The target is a heavy-metal-associated domain-containing protein from an Ignavibacteria bacterium.

Target sequence: MTNKYKVTGMTCSHCVAMVQKTLSGIEGLESVIVTLDPPEAEIKMNHHIEISILNSILEKAGNYKLEESENSNSKECAD

Starting antibody Fv, with heavy (H:) and light (L:) chains each numbered sequentially: VH: QVQLVESGGGLVKPGGSLRLSCAASGFTFSKYRMTWIRQAPGQGLEWVSYISQLGRLTYYADSVKGRFTISRDNAKNSLFLQMNSLRVEDTAVYYCARDDIVPGMDVWGQGTTVTVSS VL: DIQMTQSPSSLSASVGDRVTITCRASQSIEFFVNWYQQKPGKAPKLLIYAADKLESGVPSRFSGSGSGTDFTLTISSLQPEDFATYYCQQDTTNIIYTFGQGTRLEIK

Backbone model:
């Protein structure tokens, strides 16, 4: 299954490389693609891994955080 | 305290076998990747093998592929290296290391000595 | 396969000296270089990760720099306890690691 997450805290290509390497080291992630513009991670998982688990590992690498990208339009469409 | 302790080294003839063990304590073993590194007498460090957190992925240096098998038992906080068809060039101190994705190999054991000699 | 070439292979220096050790990768590894210190009869100790980040508990006289293929470890003011062999190590893939040949530092 493939999930897309917003990534906060990335400001440069070095940050992207660090997030990419950190996520790629997690067992069960088949592929990880991290971009700066837009600041996102696209992750293909062999089985579902909770975002909280991904974030606990990513926290070791720096001030990076994954967020669900769902419902972003509903927040912006509040009138 | 975080600690790794290797054991199982010794003297063995070429073609023989040994099984190394690494006992982990002071941390949640199953959250960490594990690695074997060796150092021949008077030589530098050489990566030998890697095992993922749950043991589903293993990788080997070309020099040992097909002869060595890395495994782990997370219930017993133990890492293993089965070494078969040993050669004189396998003579080294063997270290186990905890492999945190960041910063990397931050905890090492004291090493265990393997001597392959006729 | 990525090869790591260190230089010099050995050097002697006095307490208080600035010491620089270099490491060259056979291809770009971005900034994924670690540095280790190994004292005689002991296991290696991680000093620097991600080219320039200091591991917890490592004295601030140690620093790392570089990106791409060329990396350096610097000791700004050499101390007697810094007698050791130093290794660089590439960590680009999280899976296969390559060490430099090592640099033996002797204190005069």
């Amino acid at each position: 299954m493939t999930n897309k997450y917003k990534v906060t805290g990335m400001t440069c290509s070095h940050c992207v490389a660090m997030v990419q390497k950190t996520l790629s080291g997690i067992e069960g992630l088949e592929s990880v693609i991290v971009t700066l513009d837009p600041p996102e991670a696209e992750i293909k998982m062999n089985h579902h891994i909770e975002i909280s688990i991904l974030n606990s590992i990513l926290e070791k690498a720096g001030n990076y955080k994954l967020e669900e990208s769902e419902n972003s339009n509903s927040k912006e469409c509040a009138d | 305290q975080v600690q790794l302790v290797e054991s199982g080294g010794g003297l063995v003839k070429p073609g023989g076998s040994l099984r190394l063990s690494c006992a982990a304590s002071g941390f949640t073993f199953s959250k960490y990747r594990m690695t074997w590194i060796r150092q021949a007498p008077g030589q530098g460090l050489e990566w030998v093998s890697y095992i993922s957190q749950l043991g589903r992925l293993t990788y080997y240096a070309d020099s040992v592929k097909g002869r060595f098998t890395i495994s782990r038992d997370n219930a017993k906080n133990s890492l293993f290296l089965q070494m078969n068809s040993l050669r004189v060039e396998d003579t080294a101190v063997y270290y186990c290391a905890r492999d945190d994705i960041v910063p990397g190999m931050d905890v090492w054991g004291q090493g265990t000595t393997v001597t392959v000699s006729s | 396969d990525i090869q790591m070439t260190q230089s010099p292979s050995s050097l002697s220096a006095s307490v208080g000296d600035r010491v620089t050790i270099t490491c060259r990768a056979s291809q770009s590894i971005e900034f994924f270089v670690n540095w280790y210190q190994q004292k005689p009869g002991k296991a290696p100790k991680l000093l620097i990760y991600a080219a320039d980040k200091l591991e917890s508990g490592v004295p601030s006289r140690f620093s790392g720099s570089g990106s791409g293929t060329d990396f350096t470890l610097t000791i700004s003011s050499l101390q007697p306890e810094d007698f050791a062999t130093y290794y660089c190590q590439q960590d680009t893939t999280n899976i296969i690691y390559t060490f430099g040949q090592g640099t033996r530092l002797e204190i005069k």

All structures and effects on binding described here come from computed models of the complex, not from measurements.

The first design puts asparagine in place of H:Leu57, glutamate in place of H:Pro103 and leucine in place of L:Val33. Of the old residues, only H:Leu57 reaches the target, grazing its Glu27. Predicted binding is improved, and this design becomes the incumbent, the base for further swaps. H:Asn57 also just grazes Glu27 and the other two make no lasting contact, so the contacts do not explain the gain.

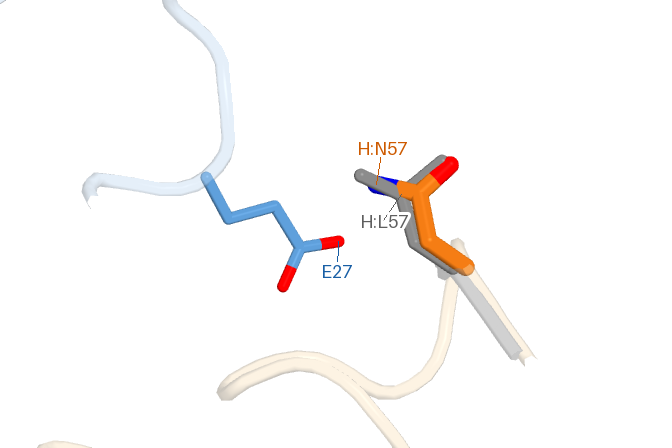
Asparagine in place of H:Leu57 beside target Glu27, with the old side chain gray, the new one orange and the target blue. Each close-up shows one of several predicted models, with close polar atoms joined by dashes; the description keeps to bonds found in a majority of the models.

The second design has histidine in place of H:Arg56, which rests against target Glu27 and hydrogen-bonds to it through the backbone, and glutamine in place of H:Val102, which lies on Lys60 and Ala61. Computed binding goes down, and the incumbent stays. H:His56 adds a side-chain bond to Glu27, while H:Gln102 meets Met18, Thr22 and Ala61 and bonds to the Ile57 backbone. However, H:Ile101 leaves Ile26 and L:Asp91 loses its backbone bond to Lys21, suggesting that the new contacts come at the expense of the fit nearby.

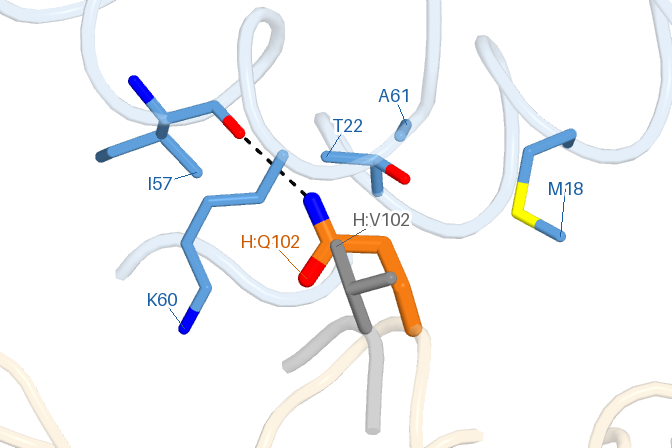
Glutamine in place of H:Val102, with target Met18, Thr22, Ile57, Lys60 and Ala61.

Next come tyrosine in place of H:Arg33, glutamate in place of H:Gln53 and aspartate in place of L:Ala50. H:Arg33 and L:Ala50 skim target Gly25 and Met18, respectively, while H:Gln53 bonds to the Gly25 backbone and, through its own backbone, to Glu27. Predicted affinity is far lower, and the swaps are dropped. No reliable binding arrangement emerges. A new carboxylate beside Glu27 could be repelled, although the other swaps may also contribute.

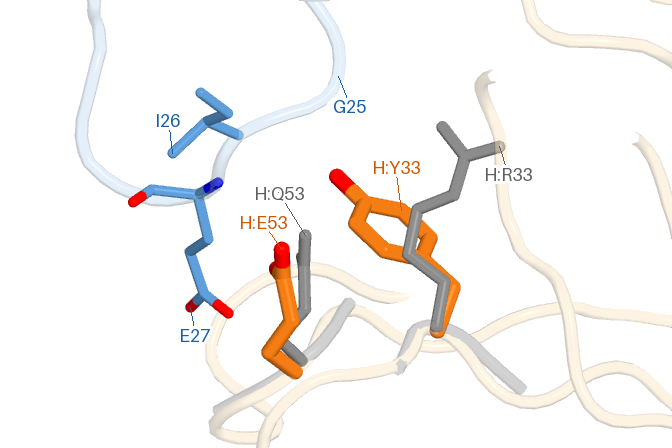
Glutamate in place of H:Gln53 and tyrosine in place of H:Arg33, overlaid on the incumbent's pose near target Gly25, Ile26 and Glu27.

The fourth design carries tryptophan in place of H:Tyr32, tyrosine in place of H:Ile101 and serine in place of L:Phe32. H:Tyr32 hydrogen-bonds to target Lys60, H:Ile101 nestles against Thr22, Gly25 and Ile26, and L:Phe32 covers Ala17, Met18 and Lys21. The combination is expected to hurt binding greatly and is set aside. The antibody cannot be placed with confidence, plausibly because two hydrophobic contacts are disturbed at once, one by added bulk and one by removal of a ring.

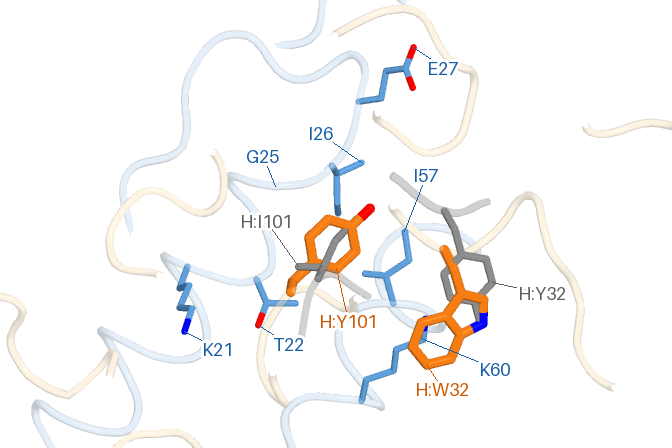
Tyrosine in place of H:Ile101 and tryptophan in place of H:Tyr32, near target Thr22, Gly25, Ile26 and Lys60.

The fifth design puts tyrosine in place of H:Ser52, which touches and hydrogen-bonds to target Glu27, and phenylalanine in place of H:Ile101, the residue against Thr22, Gly25 and Ile26. Predicted binding is sharply reduced, so the incumbent remains. H:Tyr52 lies on Gly25 and Glu27 without the serine's bond. H:Phe101 keeps Gly25 and gains a backbone bond to Lys21 but leaves Thr22 and Ile26. H:Asn57 gains a backbone bond to Glu27, while L:Asn94 loses much of its hold on Lys21. One or both rings probably need more room than these sites offer.

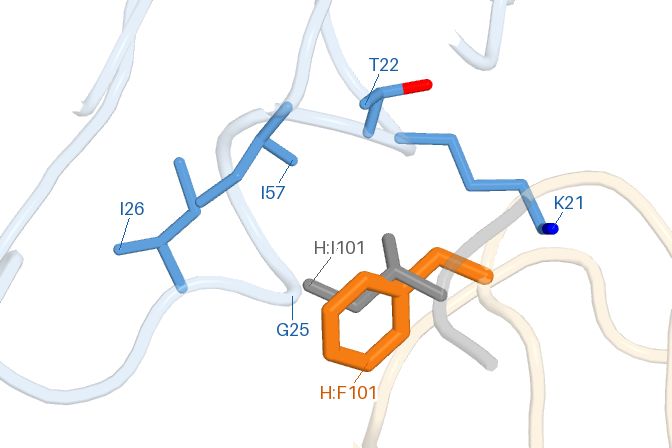
Phenylalanine in place of H:Ile101, with target Lys21, Thr22, Gly25, Ile26 and Ile57.

In the sixth design, serine stands in place of H:Arg56, a partner of target Glu27, and asparagine in place of L:Asp91, which holds Lys21 by a salt bridge and a backbone hydrogen bond. Predicted binding is essentially unchanged, and neither swap is kept. H:Ser56 preserves the Glu27 contacts and adds a side-chain bond, whereas L:Asn91 retains only the backbone bond. Either the salt bridge contributes little or the serine offsets its loss.

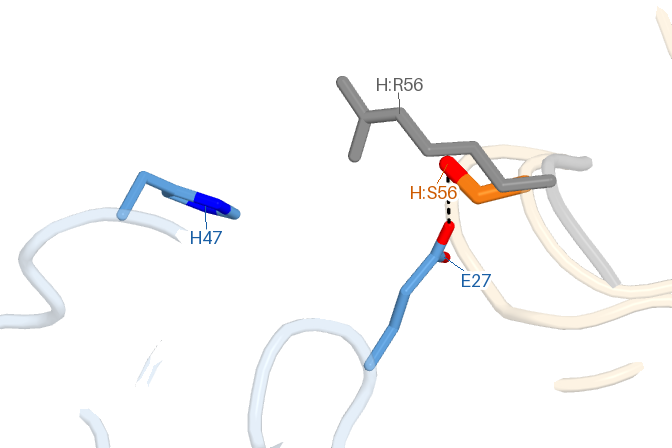
Serine in place of H:Arg56, with target Glu27 and His47.

The seventh design has valine in place of H:Ile101, isoleucine in place of H:Glu103 and glycine in place of L:Asn94. H:Ile101 touches target Thr22, Gly25 and Ile26, H:Glu103 has no steady partner, and L:Asn94 bonds to the backbone and side chain of Lys21. Computed binding holds about level, leaving the incumbent in place. H:Val101 meets only Gly25 and L:Gly94 hardly reaches Lys21, but H:Val102 picks up Thr22. A smaller aliphatic residue may be tolerated because its neighbor takes over part of the surface.

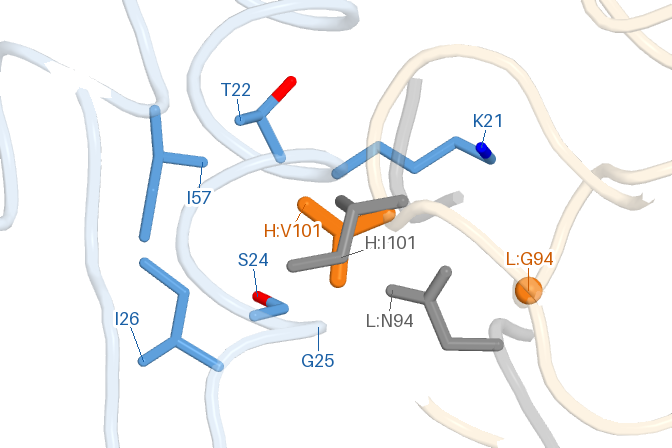
Valine in place of H:Ile101 and glycine in place of L:Asn94, near target Lys21, Thr22, Gly25 and Ile26.

The eighth design pairs histidine in place of H:Gln53, which bonds to target Gly25 and Glu27, with glutamine in place of L:Thr92, which brushes Lys21. Predicted affinity is lower, and both swaps are discarded. L:Gln92 remains peripheral, while H:His53 keeps the backbone bond to Glu27 but loses the bond to Gly25. That loss is the likelier cause, as a rigid ring may not reach where the flexible amide does.

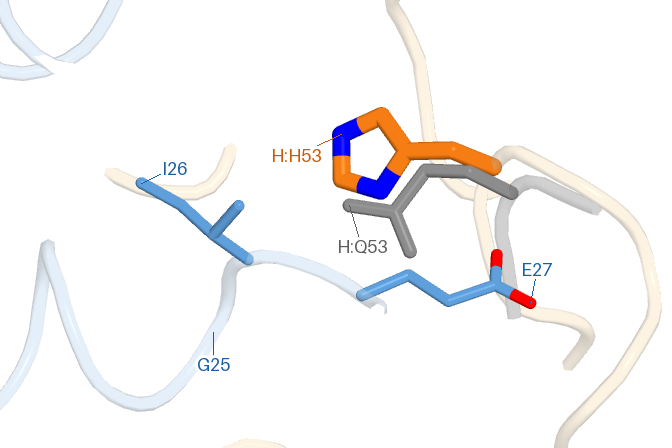
Histidine in place of H:Gln53, with target Gly25, Ile26 and Glu27.

The ninth design puts glycine in place of H:Arg56, which lies against target Glu27, and methionine in place of L:Phe31, which covers His14, Ala17 and Met18. Computed binding goes up, making this the incumbent. H:Gly56 keeps just the backbone bond to Glu27, and L:Met31 touches His14 and Met18. No added contact accounts for the gain. Glycine may relax the loop, or flexible methionine may sit more easily on the helix.

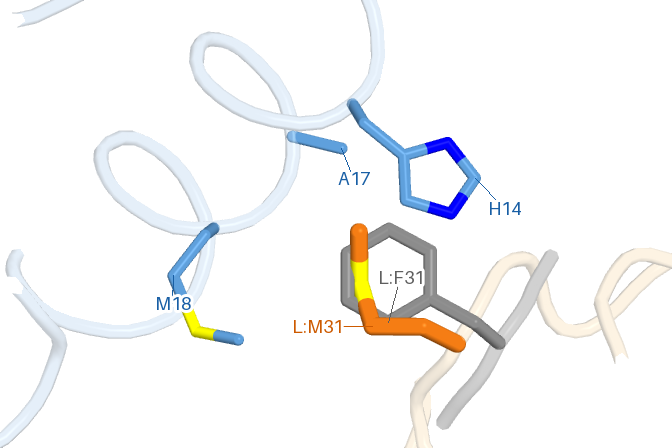
Methionine in place of L:Phe31, with target His14, Ala17 and Met18.

The tenth design introduces arginine in place of H:Leu54, phenylalanine in place of L:Met31 and glycine in place of L:Asn94. H:Leu54 leans on target Glu27 and bonds to it through the backbone, L:Met31 touches His14 and Met18, and L:Asn94 bonds to Lys21. Together the swaps are expected to hurt binding, and the incumbent stands. H:Arg54 keeps the Glu27 contacts without forming a salt bridge, L:Phe31 regains Ala17, and L:Gly94 all but loses Lys21. The missing bonds may matter, but the seventh design tolerates that glycine, so the other swaps are also suspect.

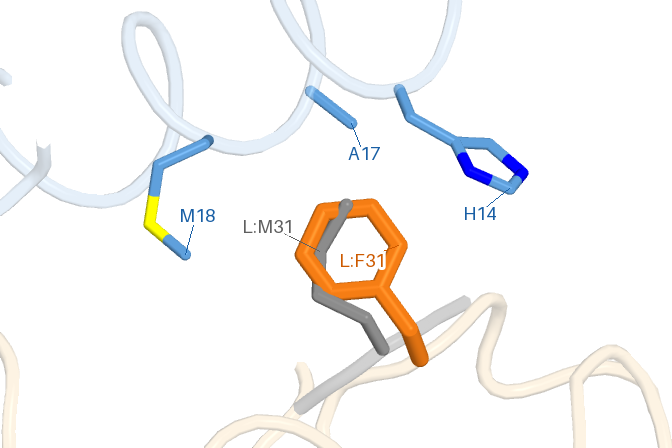
Phenylalanine in place of L:Met31, with target His14, Ala17 and Met18.

The eleventh design has isoleucine in place of L:Glu30, histidine in place of L:Thr93 and glycine in place of L:Ile95. L:Glu30 just reaches target Ala17, and the others have no regular contact. Predicted affinity is higher, and this design takes over as incumbent. L:Ile30 settles against His14 and Ala17, L:His93 and L:Gly95 stay clear of the target, and L:Asn94 loses its bond to the Lys21 side chain. Nonpolar cover for the helix is a plausible source of the gain, although the isoleucine is not tested alone.

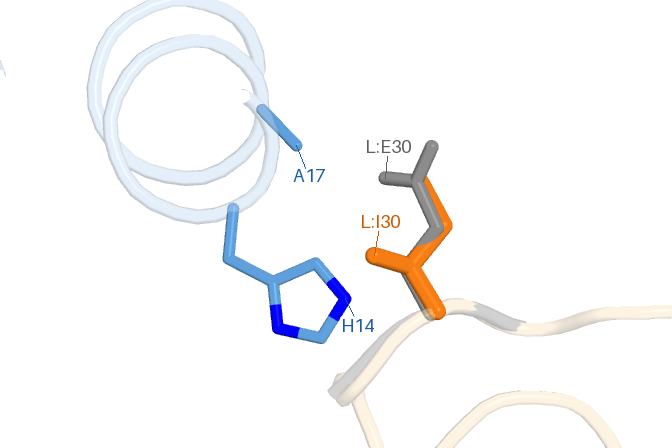
Isoleucine in place of L:Glu30, with target His14 and Ala17.

The twelfth design repeats an earlier set on the new incumbent: arginine in place of H:Leu54, phenylalanine in place of L:Met31 and glycine in place of L:Asn94. Here H:Leu54 contacts target Glu27, L:Met31 contacts His14 and Met18, and L:Asn94 contacts Lys21 and Gly25. Predicted binding is again reduced, and the set is dropped. H:Arg54 and L:Phe31 reproduce the old contacts, while L:Gly94 loses touch with the target. H:Arg33 no longer sits close to the like-charged Lys21, but any relief seems too small to compensate.

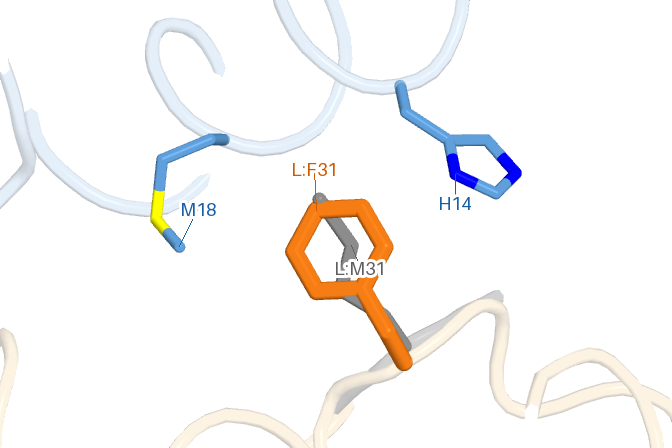
Phenylalanine in place of L:Met31, with target His14 and Met18.

The thirteenth design puts arginine in place of H:Gln53, asparagine in place of H:Ile101 and leucine in place of L:Phe32. H:Gln53 bonds to target Gly25 and Glu27, H:Ile101 engages Lys21, Thr22, Gly25 and Ile26, and L:Phe32 spans Ala17, Met18 and Lys21. Computed binding goes down steeply, and nothing is carried forward. The modelled complex is too uncertain to read contacts from. A polar amide probably suits the isoleucine's site poorly, but each swap alters a well-connected residue.

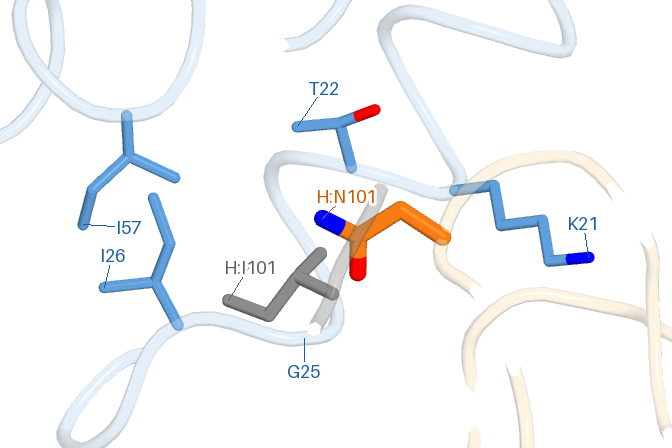
Asparagine in place of H:Ile101, with target Lys21, Thr22, Gly25, Ile26 and Ile57.

The fourteenth design has isoleucine in place of H:Arg33, whose positive charge lies near target Lys21, and arginine in place of H:Ser52, which hydrogen-bonds to Glu27. Predicted affinity is much lower, and the incumbent is retained. H:Ile33 only skims Gly25. H:Arg52 touches Glu27 but bonds to the Ser24 backbone instead of forming a salt bridge. Nearby heavy-chain residues gain contacts, while L:Ile30 leaves His14 and L:Asn94 loses its bond to the Lys21 backbone. As with tyrosine, bulk at H:52 may shift the whole antibody.

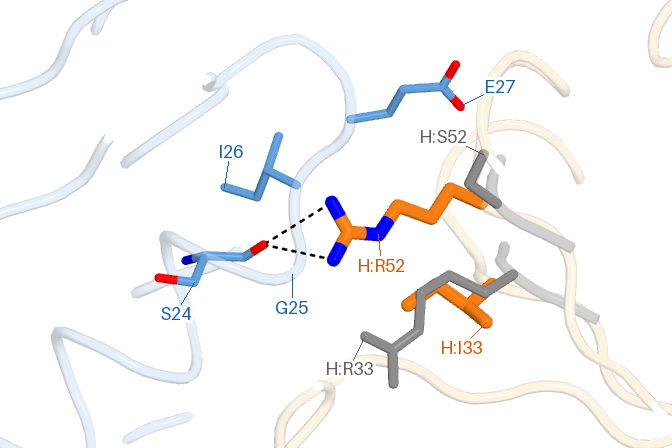
Arginine in place of H:Ser52 and isoleucine in place of H:Arg33, with target Ser24, Gly25, Ile26 and Glu27.

The fifteenth design changes residues that all hydrogen-bond to target Glu27, with aspartate in place of H:Ser52, glutamine in place of H:Leu54 and leucine in place of H:Gly56. These swaps are expected to hurt binding and are not adopted. H:Gln54 and H:Leu56 keep their backbone bonds and H:Gly55 gains one, but H:Gln53 loses its bonds to Gly25 and Glu27. H:Asp52 presses a negative charge against Glu27, making repulsion the likely cause.

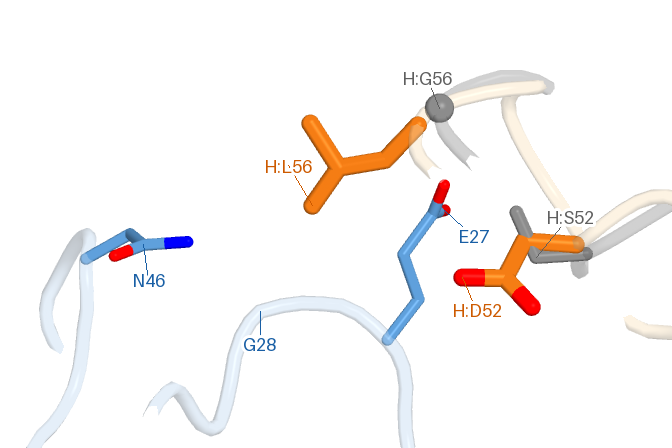
Leucine in place of H:Gly56 and aspartate in place of H:Ser52, with target Glu27, Gly28 and Asn46.

The sixteenth design carries tyrosine in place of H:Leu54, arginine in place of H:Gly56 and tyrosine in place of L:Thr92. The old heavy-chain residues bond to target Glu27 through their backbones, and L:Thr92 brushes Lys21. Predicted binding is about the same, so the incumbent stays. H:Tyr54 and H:Arg56 keep those bonds and rest on Glu27, L:Tyr92 remains marginal, and H:Arg33 is no longer close to Lys21. Backbone bonding would explain this tolerance. The uneventful return of arginine also hints that L:Met31 matters more than H:Gly56 in the ninth design.

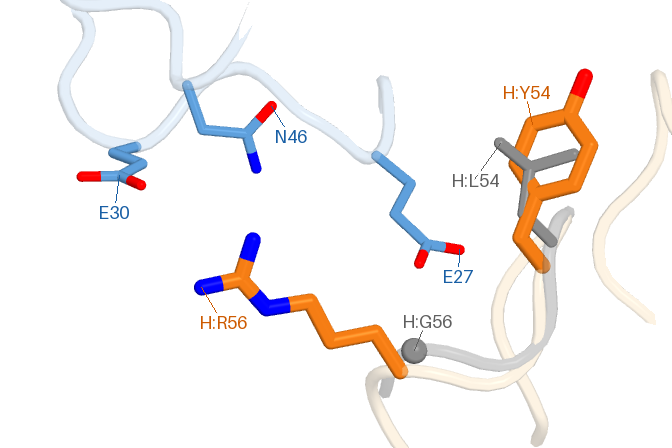
Arginine in place of H:Gly56 and tyrosine in place of H:Leu54, with target Glu27, Glu30 and Asn46.

The best design overall is the eleventh, which also carries the swaps of the first and ninth. Its interface is modelled with confidence, and its predicted binding is far better than that of the starting Fv.

Final sequence: VH: QVQLVESGGGLVKPGGSLRLSCAASGFTFSKYRMTWIRQAPGQGLEWVSYISQLGGNTYYADSVKGRFTISRDNAKNSLFLQMNSLRVEDTAVYYCARDDIVEGMDVWGQGTTVTVSS VL: DIQMTQSPSSLSASVGDRVTITCRASQSIIMFLNWYQQKPGKAPKLLIYAADKLESGVPSRFSGSGSGTDFTLTISSLQPEDFATYYCQQDTHNGIYTFGQGTRLEIK

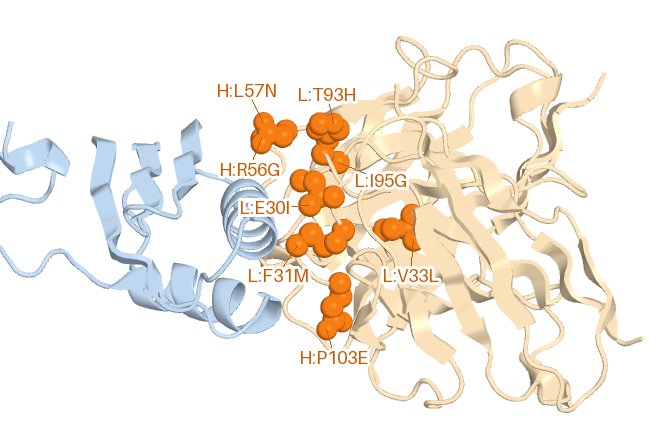
The whole final complex, with the target pale blue, the binder pale orange and the side chains that differ from the start as orange spheres.

The predictions favor a binder that lays nonpolar side chains along the target's helices and surrounds Glu27 with hydrogen-bond donors. L:Ile30, L:Met31 and aromatic L:Phe32 cover target His14, Ala17, Met18 and Lys21. A branched aliphatic residue at H:101 suits the surface around Thr22, Gly25 and Ile26, with compact H:Val102 on Lys60 and Ala61 and H:Asp100, never varied, pairing with Lys60. Around Gly25 and Glu27, the models prefer a small hydroxyl at H:52 and glutamine at H:53, while H:54 and H:56 bond through the backbone and allow more variety. L:Asp91 and L:Asn94 give Lys21 polar partners, though each is replaced in one design without a net predicted cost.

The predictions argue against bulk or negative charge at H:52, aromatic or polar residues at H:101, and giving up H:Gln53 or L:Phe32, with the caution that all of these preferences are inferred from swaps made in combination.